The target is a CTLH domain-containing protein from Archaea.

Target sequence: MVEPGLTHRFPMLRRAIEHQVVQGRFDESLRLVEELFSLAPDDAGLSKLKARFAADLVKRAVQAQKIEAASRIVELFESKVPAAHLGDQERQALKRAKEDLVSL

Starting minibinder sequence: MTFEEFKKRELKEANDMMEEVKKDPGYTPETLRIVLLLHKDRFEMNTEEYKGNLPFYLEGKKIYERFKKFILKMIKEREAQ

Structure prediction before any mutation:
């Protein structure tokens, strides 16, 4: 169940988001983040990769004091990525990232 | 960052992903190709970040080549199923 181009599109979007985030441009990255989370929603393996990246992005956004962007990333992830695809490791990573956000 | 801190961090990252892949058949061959590209990108970014540091480069390359071999093996096995 592999879409043509998914192998290139997911890493390309992730690289584009990374370039924005490294420059502190979290708000500007949100459209790309939404697009990345929306890719192939039926693919459970990809959902796990999305979750790992989301937890990383939220943690980095909190560390950069971009609280509103961190909240938006969580909202986009939960709206686009089926929770049923996540294992315990992914759920705990996201829980920890969300706790960091609330503690600010 | 010390060499030992770098080595520990990079081994943890690679080993955790390899263990997760082993446990979860939801990592299809296509997803595994994406995983491989993401780790190649990580290795290249570390090489640029620590450019000129031969021990970091050599250890990072060793870790990435081991990871690549594992992922390619898993792809081959899962495509045969």
């Amino acid at each position: 169940m592999v879409e043509p181009g998914l192998t290139h599109r997911f890493p390309m979007l992730r690289r584009a988001i990374e370039h924005q985030v490294v420059q502190g441009r979290f708000d500007e990255s949100l459209r790309l983040v939404e697009e990345l989370f929306s890719l192939a929603p039926d693919d459970a393996g990809l959902s796990k990769l999305k979750a790992r990246f989301a937890a990383d992005l939220v943690k980095r956004a909190v560390q950069a004091q971009k609280i509103e962007a961190a909240s938006r990333i969580v909202e986009l992830f939960e709206s686009k990525v089926p929770a049923a695809h996540l294992g315990d490791q992914e759920r705990q990573a996201l829980k920890r990232a969300k706790e960091d956000l609330v503690s600010l | 960052m010390t060499f030992e801190e770098f080595k520990k961090r990079e081994l943890k990252e690679a080993n955790d992903m390899m263990e997760e892949v082993k446990k979860d058949p939801g990592y299809t061959p296509e997803t595994l190709r994406i995983v491989l590209l993401l780790h190649k990108d990580r290795f290249e970014m570390n090489t640029e970040e620590y450019k000129g540091n031969l021990p970091f480069y050599l250890e990072g390359k060793k870790i990435y080549e081991r990871f690549k071999k594992f992922i390619l093996k898993m792809i081959k096995e899962r495509e045969a199923q």

Nothing here is measured in the lab: every structure and every effect on binding is a model's prediction.

The first step changes the binder's L38 to lysine. Carrying L38K, the binder is predicted to form a far weaker interaction than the starting design. The leucine, on helix 2, rests against the target's F10, P11 and R14, while the lysine variant has no reliable bound structure. A positive charge probably fits poorly beside both nonpolar side chains and an arginine. The starting design remains the current lead.

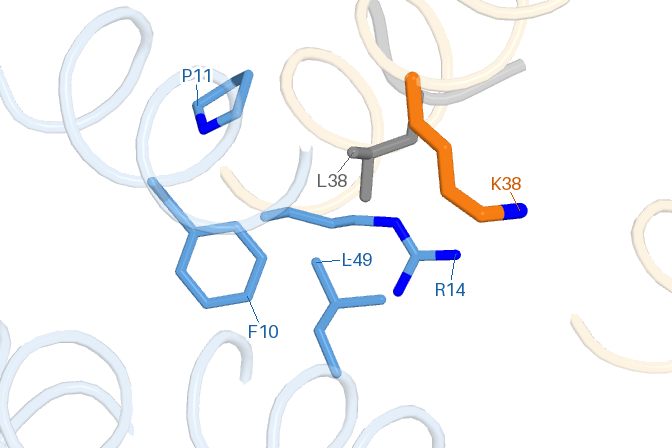
L38K beside the target's F10, P11, R14 and L49, with the old side chain in gray, the new one in orange and target residues in blue. Throughout, dashed lines are the polar contacts of just the one model drawn; the description keeps to bonds found in a majority of the models.

The T31K variant is predicted to associate far less readily than the current lead, and is set aside. T31 sits earlier on helix 2, tucked against the target's G45 and L49. With lysine there, the model cannot place the binder with confidence. A long, charged side chain may simply not fit so close to the target's helix.

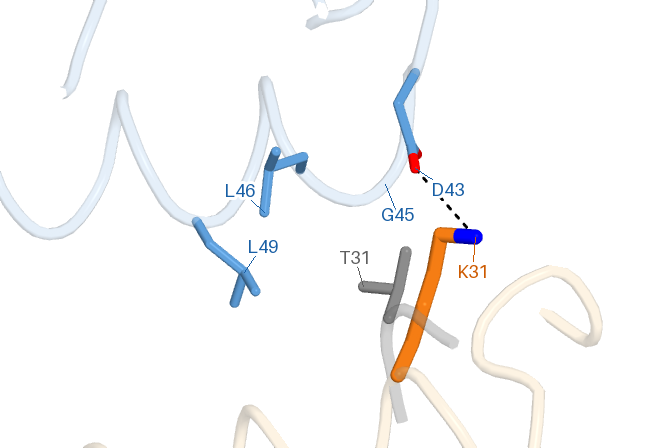
T31K with the target's D43, G45, L46 and L49.

With E30R, predicted binding rises sharply. The glutamate on helix 2 only grazes the target's L6 and T7, whereas the arginine forms a salt bridge with the target's D43. The change both removes a negative charge near that aspartate and supplies a partner for it, and this step alone cannot say which matters more. E30R is carried forward in the new lead.

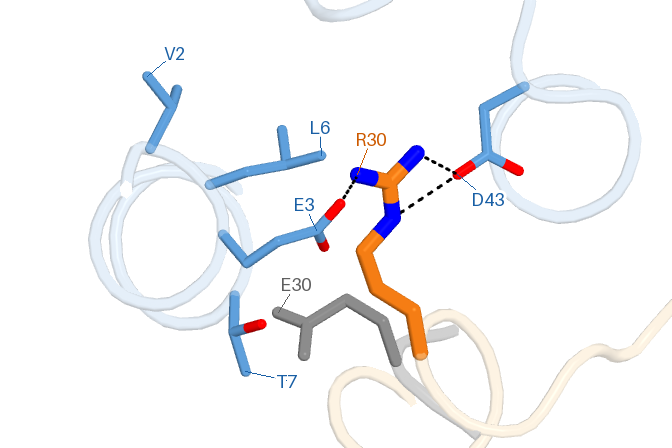
E30R near the target's E3, L6, T7 and D43.

Given I34E, the binder is expected to rank far below the current lead. I34 extends from helix 2 into a mostly nonpolar patch made by the target's T7, F10, P11 and L49. No convincing complex emerges with glutamate, plausibly because burying its charge means stripping away water with little in return. The isoleucine stays.

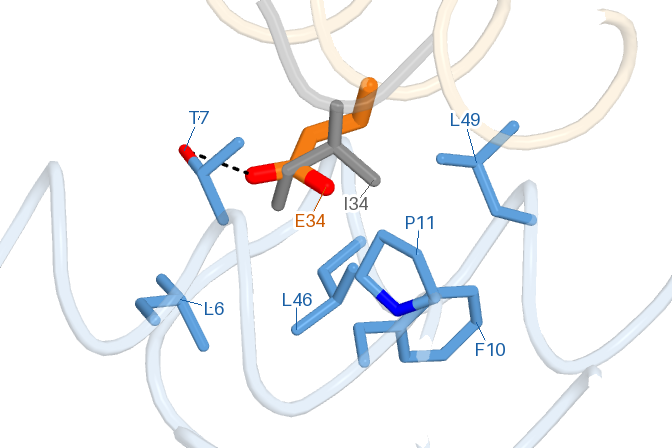
I34E among the target's T7, F10, P11 and L49.

Carrying L37I, the binder makes a stronger modelled interaction than the current lead. Leucine and isoleucine both lie against the target's T7 and P11 from helix 2, so the contacts do not explain the gain. Isoleucine branches closer to the backbone and may match the surface more closely. L37I joins E30R in the lead.

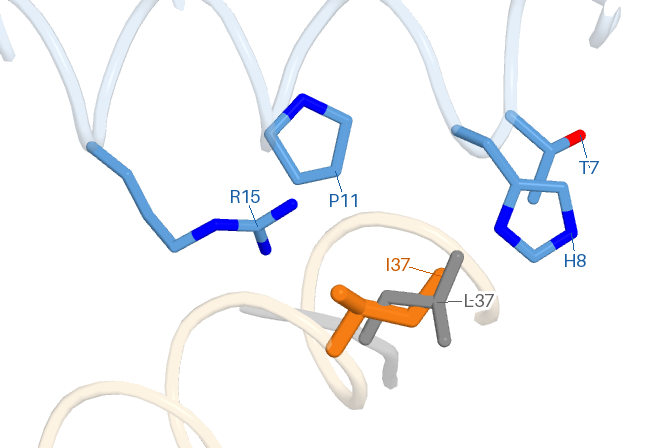
L37I alongside the target's T7, H8, P11 and R15.

The D41W variant is computed to associate less readily than the current lead. D41, on helix 2, touches the target's R15 and forms a salt bridge with it. Tryptophan leans on the target's R15 and E18 but cannot pair charges, and the binder's I34 loses contact with the target's P11. The extra surface apparently does not repay those losses, and D41 is kept.

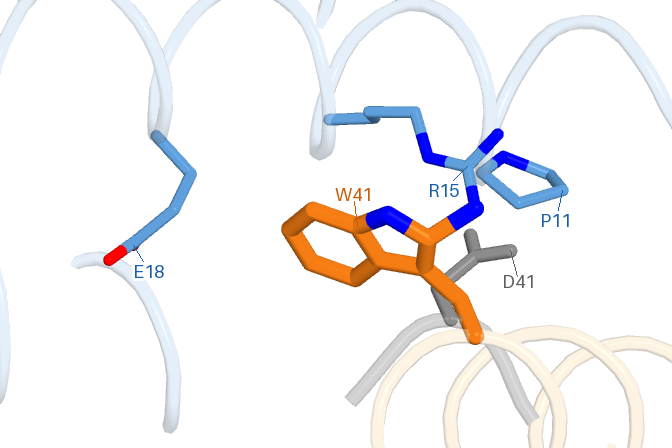
D41W with the target's P11, R15 and E18.

Predicted binding drops with L38W. In the current lead, the leucine meets the target's P11 and R14. Tryptophan reaches the target's F10, R14, L49 and F53, and makes a backbone hydrogen bond to R14. Contacts shift elsewhere too: the binder's T31 trades the target's L49 for L46, and the target's K48 gains a salt bridge to the binder's E20 while losing its packing with the binder's D24. The bulky ring seems to nudge the interface into a less favorable arrangement, so leucine stays.

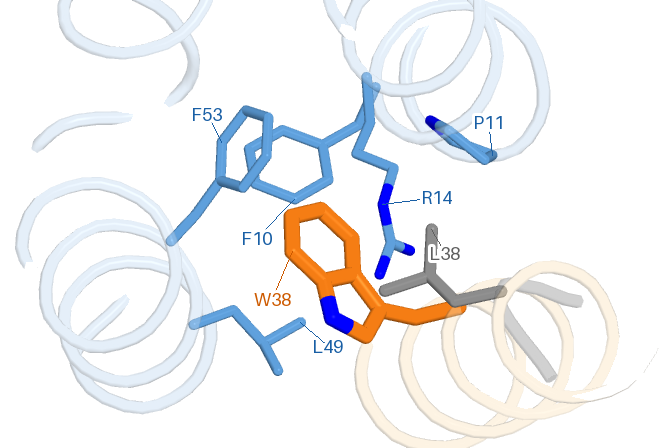
L38W among the target's F10, P11, R14, L49 and F53.

With I34R, the binder is predicted to rank far below the current lead, and the change is dropped. Isoleucine's fit against the target's T7, F10, P11 and L49 gives way to a complex too uncertain to interpret. Both signs of charge have now fared badly here, which suggests that the patch needs a nonpolar partner.

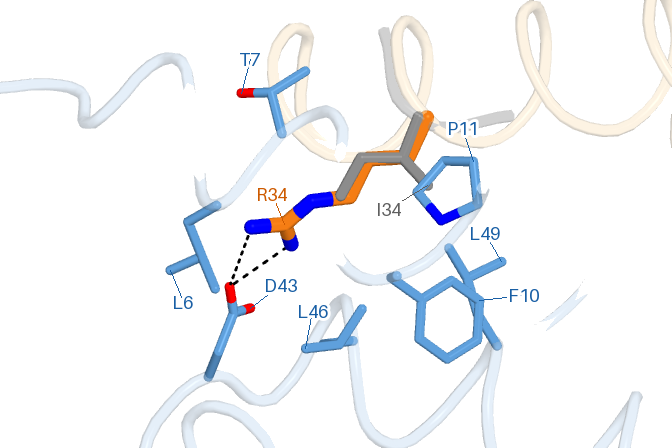
I34R with the target's T7, F10, P11, D43 and L49.

Carrying T31F, the binder is expected to hold the target far more weakly than the current lead does. Threonine nestles against the target's G45 and L49, but the phenylalanine variant finds no dependable way to dock. Phenylalanine is uncharged, so size is the likelier problem it shares with lysine. Glycine lets a neighboring helix approach closely, which can leave little room for a ring. T31 is retained.

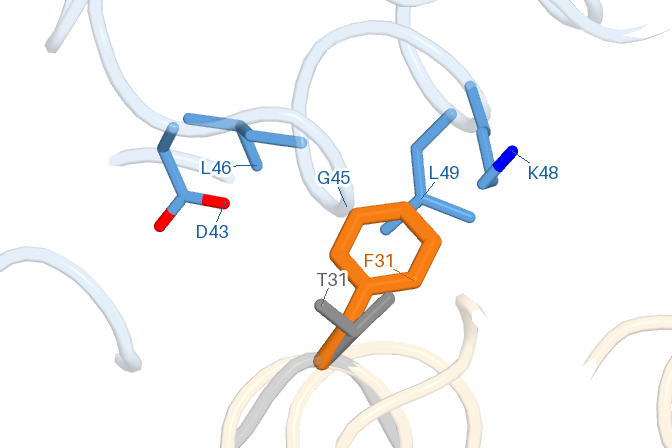
T31F, laid onto the earlier design's pose, beside the target's D43, G45, L46, K48 and L49.

The M45K variant is predicted to associate about as readily as the current lead. The methionine, farther along helix 2, only brushes the target's E18, and lysine forms a salt bridge with it. A charge pair at the rim of an interface often adds little, perhaps because water already serves both partners well. The lead keeps M45.

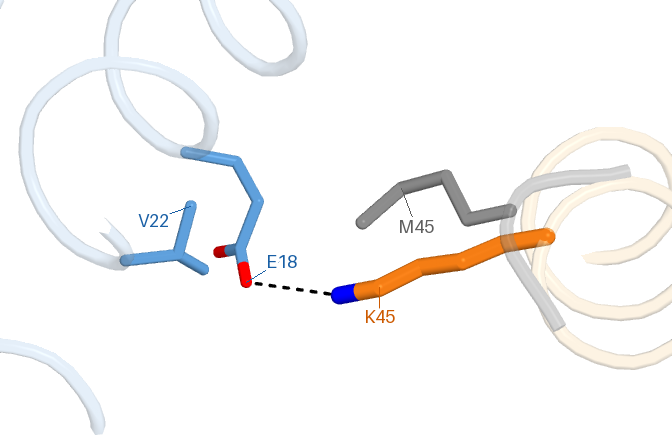
M45K near the target's E18 and V22.

Given T31Q, computed binding falls steeply. Threonine's contact with the target's G45 and L49 is again replaced by an uncertain placement of the binder. Glutamine is polar and neutral like threonine, but longer. With charged, aromatic and neutral polar replacements all faring poorly, limited space is the simplest reading, and threonine stays.

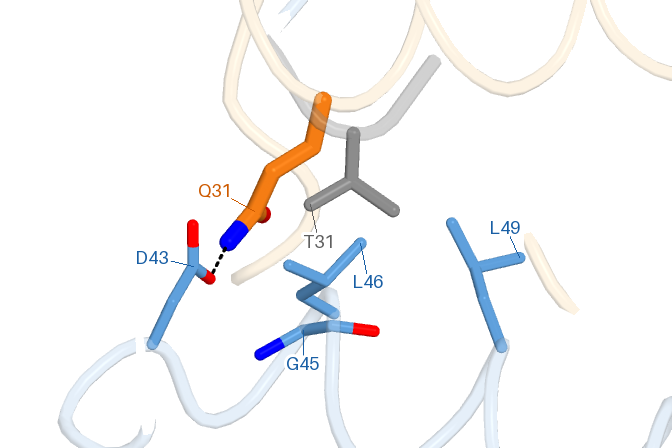
T31Q beside the target's D43, G45, L46 and L49.

With G26D, the binder is expected to rank above the current lead. This glycine lies in the loop between helices 1 and 2 and hardly reaches the target's G45 and K48. Aspartate settles against the target's A44 and forms a salt bridge with K48, which already pairs with the binder's D24. The added attraction probably outweighs a lost contact between the binder's E20 and the target's Q89. The lead now carries G26D as well.

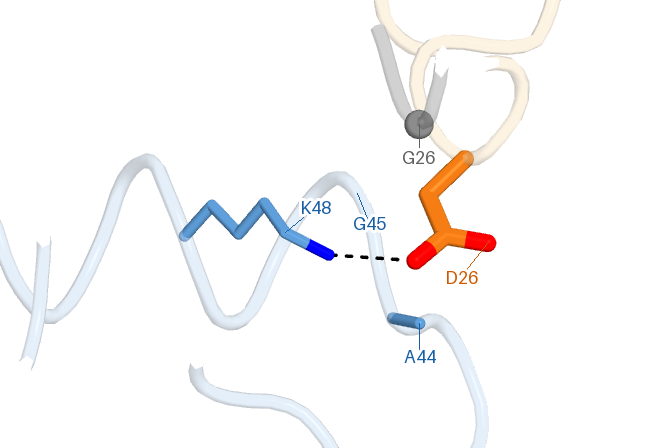
G26D with the target's A44, G45 and K48.

Carrying R30L, the binder forms a predicted interaction that roughly matches that of the current lead. Leucine keeps arginine's contact with the target's L6 but gives up the salt bridge to D43, and the binder's I34 slips off the target's P11. This hints that much of the gain from E30R comes from removing glutamate, although leucine's packing could also be making up for the missing bridge. R30 stays.

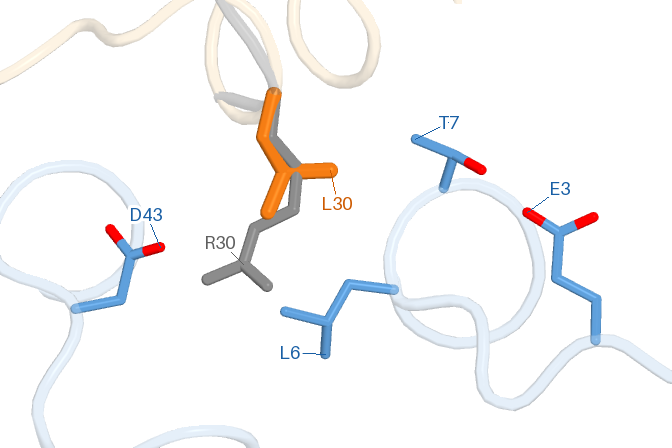
R30L near the target's E3, L6, T7 and D43.

In the model, the Y27F variant associates about as readily as the current lead. Either ring at this loop position lies against the target's K48 and L49. The tyrosine hydroxyl therefore seems to contribute little, and the lead keeps Y27.

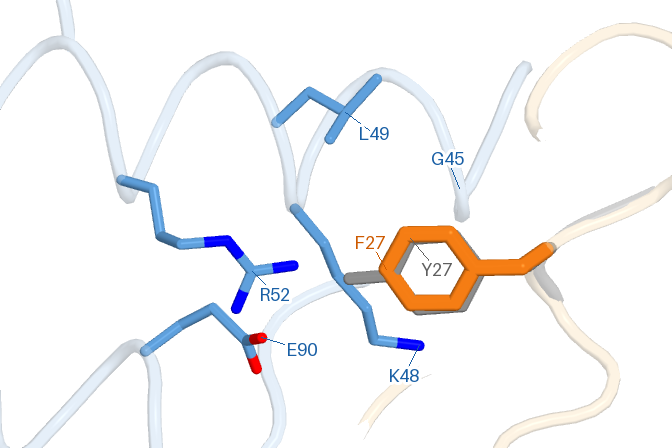
Y27F among the target's G45, K48, L49 and R52.

With D24R, predicted binding drops sharply. The loop aspartate forms a salt bridge with the target's K48, whereas arginine presses a positive charge against that lysine. Arginine does pair with the target's E90, but this apparently cannot offset turning an attraction into a repulsion. D24 is kept.

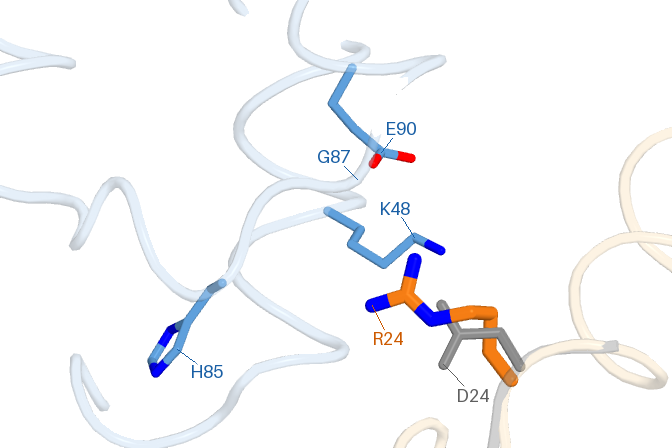
D24R with the target's K48, H85, G87 and E90.

Given D16E, the binder is expected to rank alongside the current lead. Neither aspartate nor glutamate at this helix 1 position makes lasting contact with the target, and the charge is unchanged, so there is probably little for the target to sense. The change is not adopted.

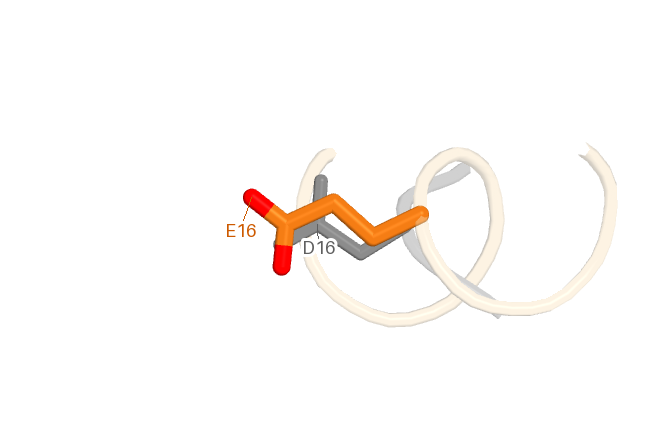
D16E on the binder, with no target residue close enough to be drawn.

The best design overall combines G26D, E30R and L37I. It is predicted to bind far better than the starting design, and its interface is modelled with confidence.

Final sequence: MTFEEFKKRELKEANDMMEEVKKDPDYTPRTLRIVLILHKDRFEMNTEEYKGNLPFYLEGKKIYERFKKFILKMIKEREAQ

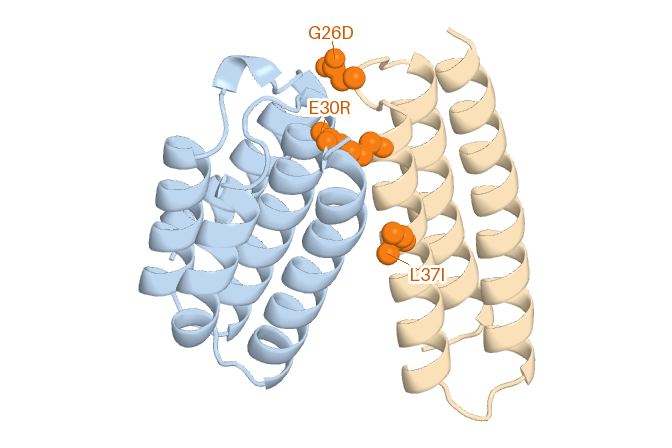
The whole final complex, with the target in pale blue, the binder in pale orange and the side chains changed by G26D, E30R and L37I as orange spheres.

For this target, the predictions favor a closely fitted, mostly nonpolar face on the binder's helix 2. I34 sits at its center, and with V35, I37 and L38 it covers the target's T7, F10, P11, R14 and L49. Isoleucine is preferred to leucine at binder position 37, and leucine to lysine or tryptophan at 38. Position 31 appears to need a small side chain: in the final design, threonine fits against the target's G45 and L49 and hydrogen bonds to D43.

Around that core, the predictions favor acidic side chains facing the target's positive charges, with the binder's D24 and D26 pairing with K48 and its D41 with R15. Binder position 30, near the target's D43, does better with arginine or leucine than with glutamate. There is also latitude at binder position 27 (tyrosine or phenylalanine), 45 (methionine or lysine) and 16 (aspartate or glutamate).

The changes to avoid, by these predictions, are a charge at binder position 34, a positive charge at 24 or 38, a long or bulky side chain at 31, and tryptophan at 38 or 41. An extra salt bridge or a larger contact surface is worth weighing against whatever it displaces.